The target is the MarR family winged helix-turn-helix transcriptional regulator from Francisella noatunensis.

Target sequence: MLLDKFTNLSQQWRRINALWYKIFMNYLEQRNFTYTESIVLLATLSLNKPSKSDISKYMRCEPQSITRAINSLVSKKLLQRYIDSQDKRVVRFTLT

Starting antibody Fv, with HC the heavy and LC the light chain, each numbered sequentially: VH: QVQLVQSGPEVKKPGASVKVSCKASGYTSTFYLDSWVRQAPGQGLEWLGWISAELGETNYAQKFQGRVTMTTDTSTSTASMELRSLRSDDTAVYYCARTDPDNPEDEEYSLGGGFDPWGQGTLVTVSS VL: DIQMTQSPVSLSASVGDRVTITCRASQSIRKYLNWYQQKPGRAPKLLIYYASNLQTGGPSRFSGRGSETEFSLTISSLQPEDFATYYCQQTYSLPWTFGQGTKLEIK

Structure prediction before any mutation:
Amino acid sequence: MLLDKFTNLSQQWRRINALWYKIFMNYLEQRNFTYTESIVLLATLSLNKPSKSDISKYMRCEPQSITRAINSLVSKKLLQRYIDSQDKRVVRFTLT
Amino acid sequence: QVQLVQSGPEVKKPGASVKVSCKASGYTSTFYLDSWVRQAPGQGLEWLGWISAELGETNYAQKFQGRVTMTTDTSTSTASMELRSLRSDDTAVYYCARTDPDNPEDEEYSLGGGFDPWGQGTLVTVSS
Amino acid sequence: DIQMTQSPVSLSASVGDRVTITCRASQSIRKYLNWYQQKPGRAPKLLIYYASNLQTGGPSRFSGRGSETEFSLTISSLQPEDFATYYCQQTYSLPWTFGQGTKLEIK
């Protein structure tokens, strides 16, 4: 049945993505990135010029829970802040 | 804990300029805003603008645009505010105050945190 | 500019009283509202941020509530050190603006 094949393919895709994330996170941890720092980098790579709110929604956490990780990544020169050109109340991030 | 210490009181004549400084000491995050707020005698609080040392950006209230300049010197941890073309109604206590934008509970508008700490204030008197 | 209107402008109360000060914004500011306490000759002190969060080290008798355009600061049992002027501030839209203040005096 076509639905059974689609279900199996979807499960395989999810399994591949989970393995990829695990390998990527282990790689970053070996380079002294915290778990939260690693996920922030991944979120910023996956989103286009995200805000702190965009990153926290991607991670399904509260915005204040990622503040330390963001600051650490900026101090390491891996993440850069800038003010949104359209709305000067919003701070956005890019990878360096 | 961050502490903000301001320069001493100033007496100026109309048409002159004044520069008030604000020196930070103690631990701080790398991302913060320094705002300037004034209070005329017996009056409320009025925001003049903010400066970000990290971003190299300023935002001035329209009322003060063209008369105010805010600068930072990161080597001395000092923010400064210069107000030009002084008038008698510029007589006020001028405060510096710091916002850590990374502390607000809702971060959609990251620059909107509360002001903590404040400097002790600098009385600027403009009299003929 | 967003105008912030406080009510009442001044208030007399006794130690132990429950006191509520209100602050109204001319347009929605969501929850981007802060409360400050200022004693004579002193700088303002942050009490409440983001409408309802008590600043670290603040007395638990202070609470804030509200959203959008209507906000309040409540002191559940007034103490002698609470006699001061209280300001609300919006940080939703530039320029940042303050209410005109509420002076709380001993009766």

Every structure and every change in binding described here is a computational model's prediction, not an observation, and whether any of these designs really binds is unknown.

The first variant carries two HC edits, L55→Y in CDR-H2 and Y109→F in CDR-H3. Swapped into the running best, which for now is the starting design, the L55→Y and Y109→F changes are predicted to impair binding to the target severely. The running best stays as it is. In it, HC L55 packs against target R81 and I83, while HC Y109 lies against target R89 and V90. The model finds no reliable placement for the variant, so there are no new contacts to compare. Both edits change polarity, tyrosine bringing a hydroxyl to 55 and phenylalanine removing one from 109, but the pair cannot be separated.

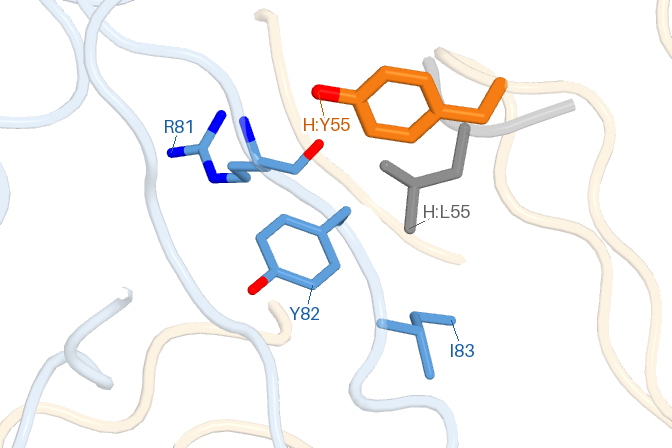
HC L55→Y laid onto the earlier design's pose, with the old side chain in gray, the new one in orange and target R81, Y82 and I83 in blue. The close-ups each come from a single predicted structure, whose polar contacts are dashed; some don't hold up in repeat predictions, and the text doesn't count them.

The next variant combines HC F31→R in CDR-H1, HC D102→A in CDR-H3 and LC S93→F in CDR-L3. Against the target, this trio is predicted to make for a worse binder, and the running best is kept. Before the edits, HC F31 packs on target R81 and V91. HC D102 forms salt bridges with target K52 and R81, packs on T67 and hydrogen-bonds to N71, while LC S93 only grazes R89. The variant's own pose is too uncertain to read. One plausible factor is charge: alanine gives up the negative charge facing K52 and R81, and arginine at 31 adds a positive one near R81.

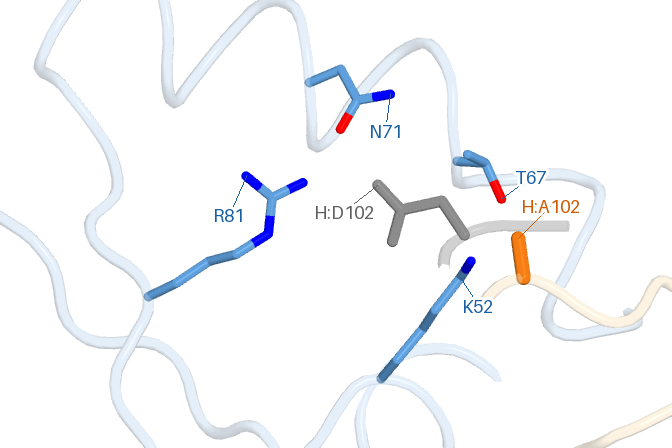
HC D102→A laid onto the earlier design's pose, with target K52, T67, N71 and R81.

Three neighbors in CDR-H3 change together next: HC D102→H, E107→D and E108→T. Introduced into the running best, they are predicted to produce a loss in binding to the target, so none is carried forward. HC D102 has the contacts just described; HC E107 packs on target K52 and P63 and forms a salt bridge with K52; HC E108 makes only slight contact with S53, R89 and V90. Again the model offers no dependable new pose. The trio removes negative charge from a loop facing basic residues, which may contribute, though E107→D keeps its charge and no edit is tested alone.

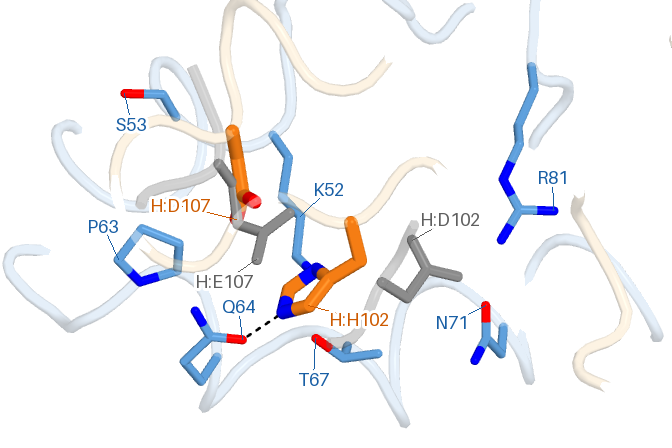
HC D102→H and E107→D, with target K52, S53, P63, Q64, T67, N71 and R81.

A single CDR-H2 edit follows, HC E54→I. Note: E54→I is expected to weaken the complex with the target substantially, and the running best is unchanged. The glutamate forms a salt bridge with target R81. Isoleucine has no charge with which to replace it, and that is the likely reason for the loss, although the variant's pose is too unsettled to show what happens instead.

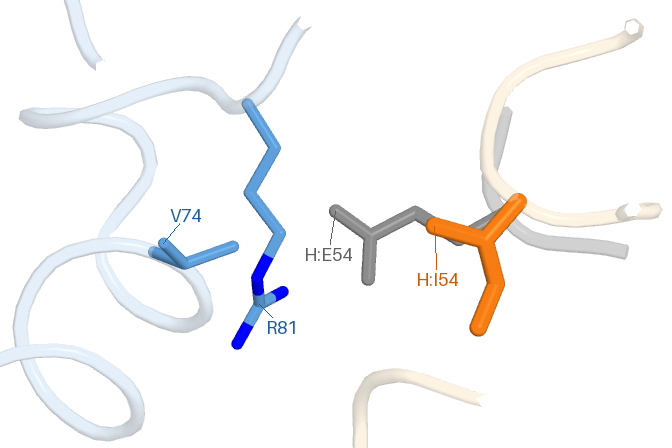
HC E54→I, with target V74 and R81.

Now CDR-H1 alone is edited, HC F31→W. Swapped into the running best, the F31→W change is predicted to boost binding to the target, and it becomes part of the new running best. Both the old phenylalanine and the new tryptophan pack on target R81 and V91. Tryptophan's larger aromatic surface probably makes more of the same patch. The gain comes even though HC D102 loses its salt bridge with R81.

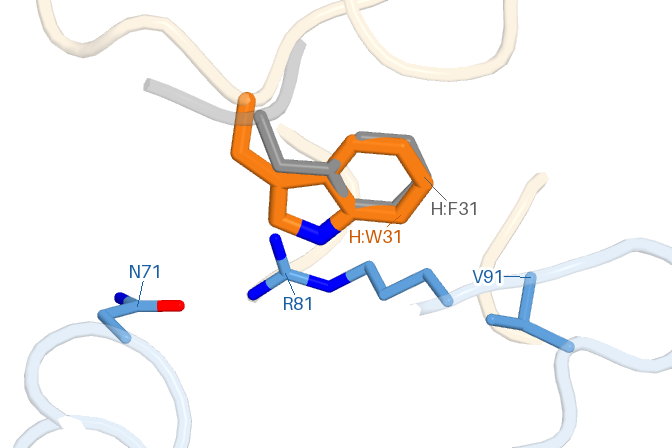
HC F31→W, with target N71, R81 and V91.

In CDR-H3, the next edit is HC P104→D. Against the target, P104→D is predicted to make for an essentially unchanged binder, and it is not carried forward. The proline packs on target Q64; the aspartate instead hydrogen-bonds to Q64 through its own backbone. Elsewhere, HC L55 gains packing on Y82 while HC L111 loses its packing on I83. These exchanges may roughly cancel.

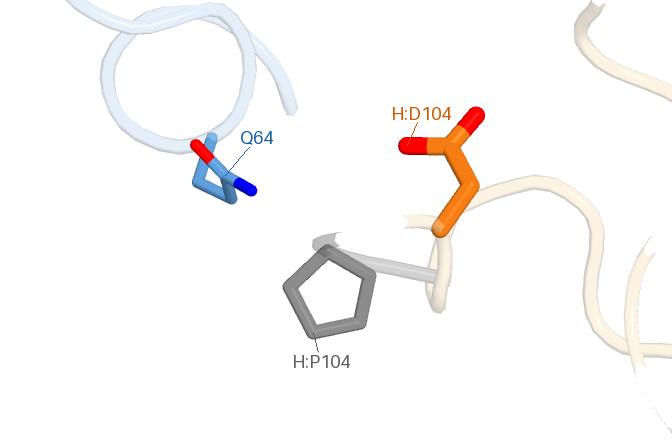
HC P104→D, with target Q64.

Another three-part variant joins HC E57→N in CDR-H2 to HC Y109→I and S110→I in CDR-H3. Introduced into the running best, it is predicted to produce a large loss in binding to the target, and all three edits are dropped. Asparagine at 57 only skims target I83, on which the glutamate packs. Isoleucine at 109 keeps contact with R89 but loses V90. Isoleucine at 110 actually gains, packing on I83, R89 and V91 and forming a backbone-to-backbone hydrogen bond with R89. HC E108 also gains a hydrogen bond to S51, but HC D102 loses its contacts with T67 and N71, and HC P104 its packing on Q64. New greasy contact apparently does not make up for what is lost.

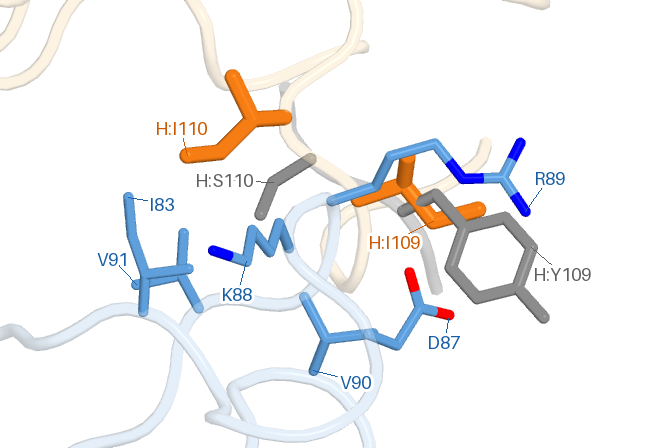
HC Y109→I and S110→I, with target I83, D87, K88, R89, V90 and V91.

One edit on each chain comes next: HC E57→Y in CDR-H2 and LC L94→Y in CDR-L3. Note: this pair is expected to strengthen the complex with the target, and both edits enter the running best. HC E57 packs on target I83 alone, whereas Y57 packs on I83 and K88. LC L94 scarcely meets K88; Y94 packs on K88 and R89, and its side chain hydrogen-bonds to K88's backbone. HC L55 trades packing on I83 for Y82, and HC L111 loses I83. Tyrosine's ring and hydroxyl suit this mixed surface, but the two edits' shares cannot be told apart.

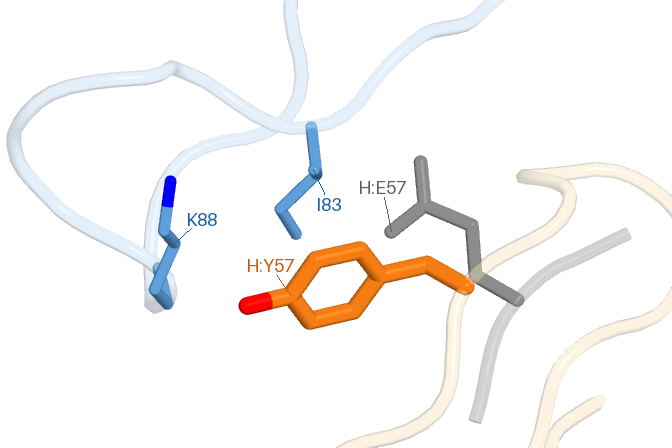
HC E57→Y, with target I83 and K88.

CDR-H2 is edited again, at HC N59→I. Swapped into the running best, the N59→I change is not predicted to alter binding to the target appreciably, so N59 remains. The asparagine hardly reaches target K88, while isoleucine packs on it. Covering a charged lysine with a purely hydrophobic side chain may bring little net benefit.

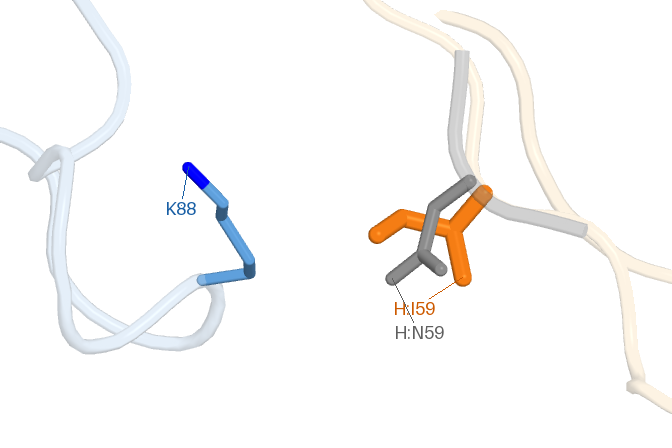
HC N59→I, with target K88.

The following variant has three HC edits: W31→F in CDR-H1, Y57→I in CDR-H2 and D106→N in CDR-H3. Against the target, they are predicted to make for a much worse binder, and the running best is retained. Phenylalanine at 31 packs on target R81 but no longer on V91. Isoleucine at 57 keeps I83 but loses K88. D106's faint contact with Q64 disappears. HC L55 and L111 gain packing on I83, while HC W50 loses it. The loss of aromatic surface at 31 and 57 is a reasonable suspect, but the edits are not isolated.

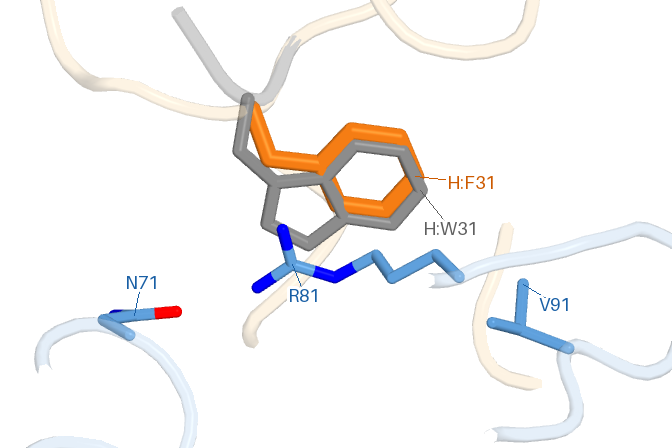
HC W31→F, with target N71, R81 and V91.

Three more HC edits arrive together: G56→R in CDR-H2, with P104→F and E105→S in CDR-H3. Introduced into the running best, they are predicted to produce a gain in binding to the target, and all three are carried forward. Glycine 56 has no steady contact; arginine packs on target Q80 and its side chain hydrogen-bonds to the backbone of R81. S105 hydrogen-bonds to Q64, which E105 merely brushes. F104 has no steady target contact, and HC L55 gains packing on V91. The new polar contacts may help, but the credit cannot be divided.

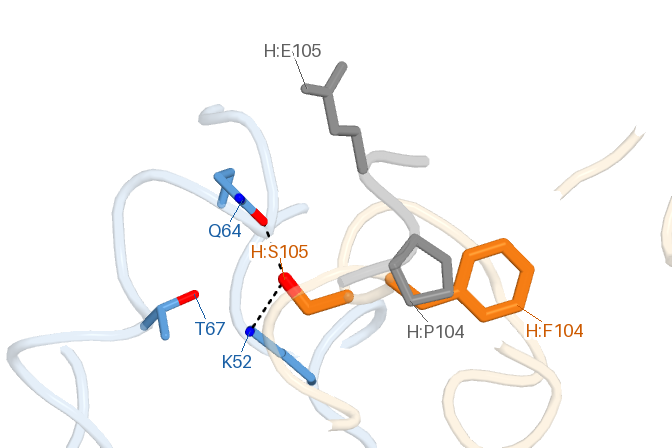
HC P104→F and E105→S, with the old binder laid onto the new pose and target K52, Q64 and T67 shown.

Next come HC W50→I in CDR-H2 and LC Y92→R in CDR-L3. Note: this pair is expected to weaken the complex with the target greatly, and neither edit is kept. HC W50 packs on target I83, but I50 has no steady contact. LC R92 keeps the backbone hydrogen bond to R89 that Y92 makes, yet places like charge near that arginine. HC L111 gains packing on R89, and HC R56 loses Q80. Lost aromatic packing and charge repulsion could both contribute.

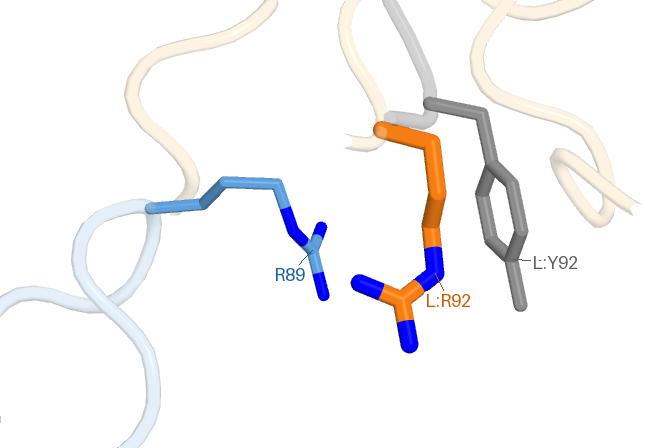
LC Y92→R, with target R89.

HC S105→N is a lone edit in CDR-H3. Swapped into the running best, the S105→N change is predicted to leave binding to the target about the same, so serine stays. Serine hydrogen-bonds to target Q64. Asparagine instead hydrogen-bonds to K52 and T67 and packs on K52, Q64 and T67. The contacts alone do not explain why this longer list brings no predicted gain.

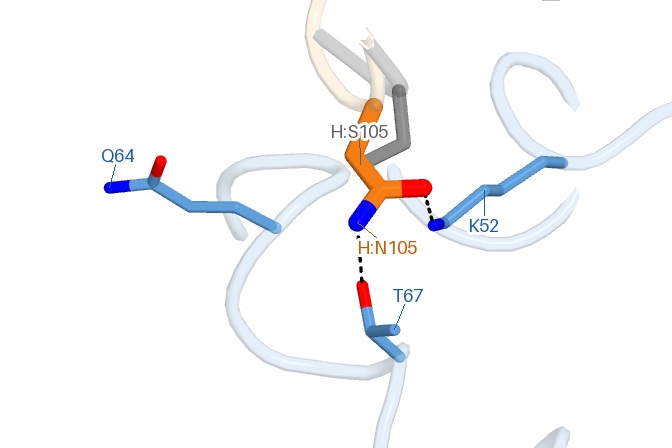
HC S105→N, with target K52, Q64 and T67.

Position 54 returns with HC E54→D. Against the target, E54→D is predicted to make for a practically unchanged binder, and glutamate is retained. Both residues form a salt bridge with target R81, though only glutamate also packs on it. Keeping the negative charge probably matters more here than the extra length.

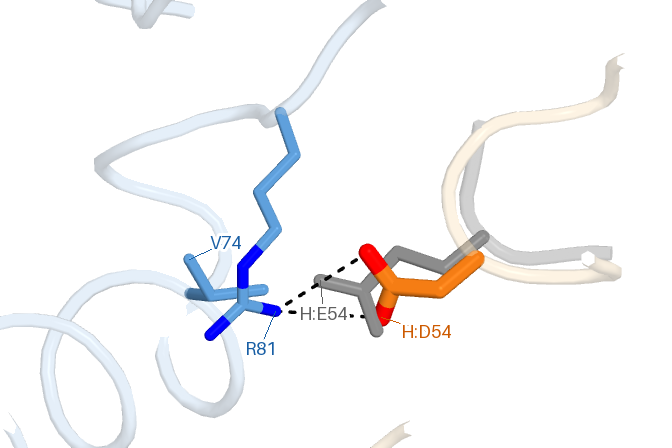
HC E54→D, with target V74 and R81.

The next variant combines HC L55→P in CDR-H2, HC S105→A in CDR-H3 and LC Y94→N in CDR-L3. Introduced into the running best, it is predicted to produce a large loss in binding to the target, and the running best stands. Leucine packs on target R81, Y82 and V91; proline keeps only R81. A105 swaps the hydrogen bond to Q64 for packing on K52, and N94 loses every steady contact Y94 makes. HC E54 loses both its salt bridge and its packing on R81, and HC R56 loses Q80. Small gains at K88, from HC T58 and N59, seem not to compensate.

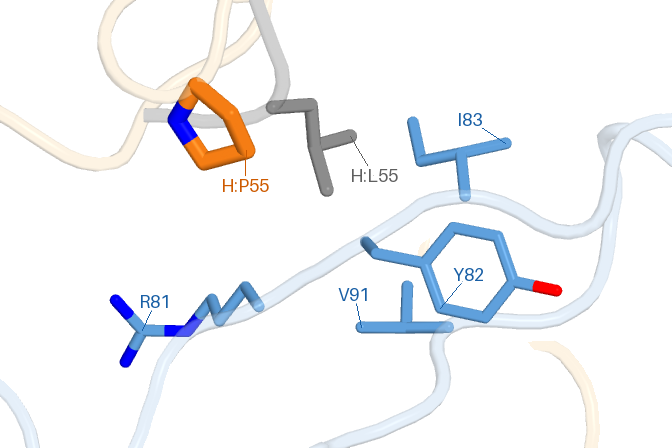
HC L55→P, with target R81, Y82, I83 and V91.

The overall best therefore carries HC F31→W, G56→R, E57→Y, P104→F and E105→S, plus LC L94→Y, and is predicted to bind far better than the start.

Final design: VH: QVQLVQSGPEVKKPGASVKVSCKASGYTSTWYLDSWVRQAPGQGLEWLGWISAELRYTNYAQKFQGRVTMTTDTSTSTASMELRSLRSDDTAVYYCARTDPDNFSDEEYSLGGGFDPWGQGTLVTVSS VL: DIQMTQSPVSLSASVGDRVTITCRASQSIRKYLNWYQQKPGRAPKLLIYYASNLQTGGPSRFSGRGSETEFSLTISSLQPEDFATYYCQQTYSYPWTFGQGTKLEIK

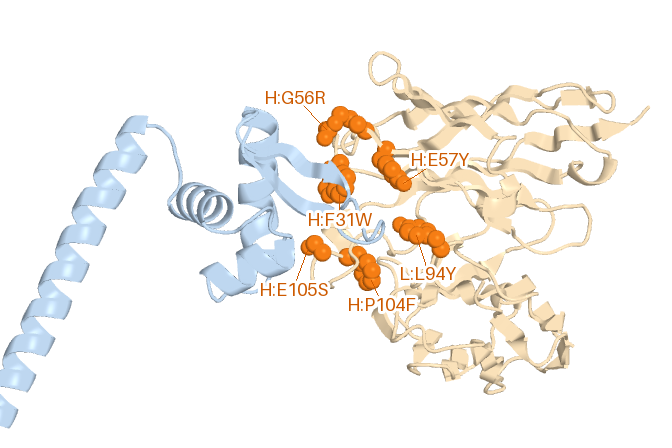
The whole final complex, target in pale blue and binder in pale orange, with the side chains that differ from the start as orange spheres.

What this target wants, as far as the predictions show, is a binder that matches a basic, partly hydrophobic surface. The clearest lessons come from edits made alone. HC 54 favors a negative charge facing target R81: aspartate serves about as well as glutamate, and isoleucine does badly. HC 31 favors a large aromatic against R81 and V91, with tryptophan ahead of phenylalanine.

Other lessons are less certain because edits came together. The predictions favor tyrosine at HC 57 and LC 94 around K88, tryptophan at HC 50 against I83, and leucine at HC 55 across R81, Y82 and V91. They also favor keeping tyrosine at HC 109 beside R89 and V90, and aspartate at HC 102 near T67 and N71. Arginine at HC 56 looks useful beside Q80 and R81, where it reaches the backbone. At HC 105 a small polar residue suits Q64, with serine and asparagine about equal. HC 59 and 104 appear more tolerant.

The patterns to avoid are removing the acid at HC 54, trimming the aromatics, and, more tentatively, bringing positive charge toward R81 or R89 from HC 31 or LC 92. Added contacts alone are a poor guide, since several variants gain some without any predicted improvement.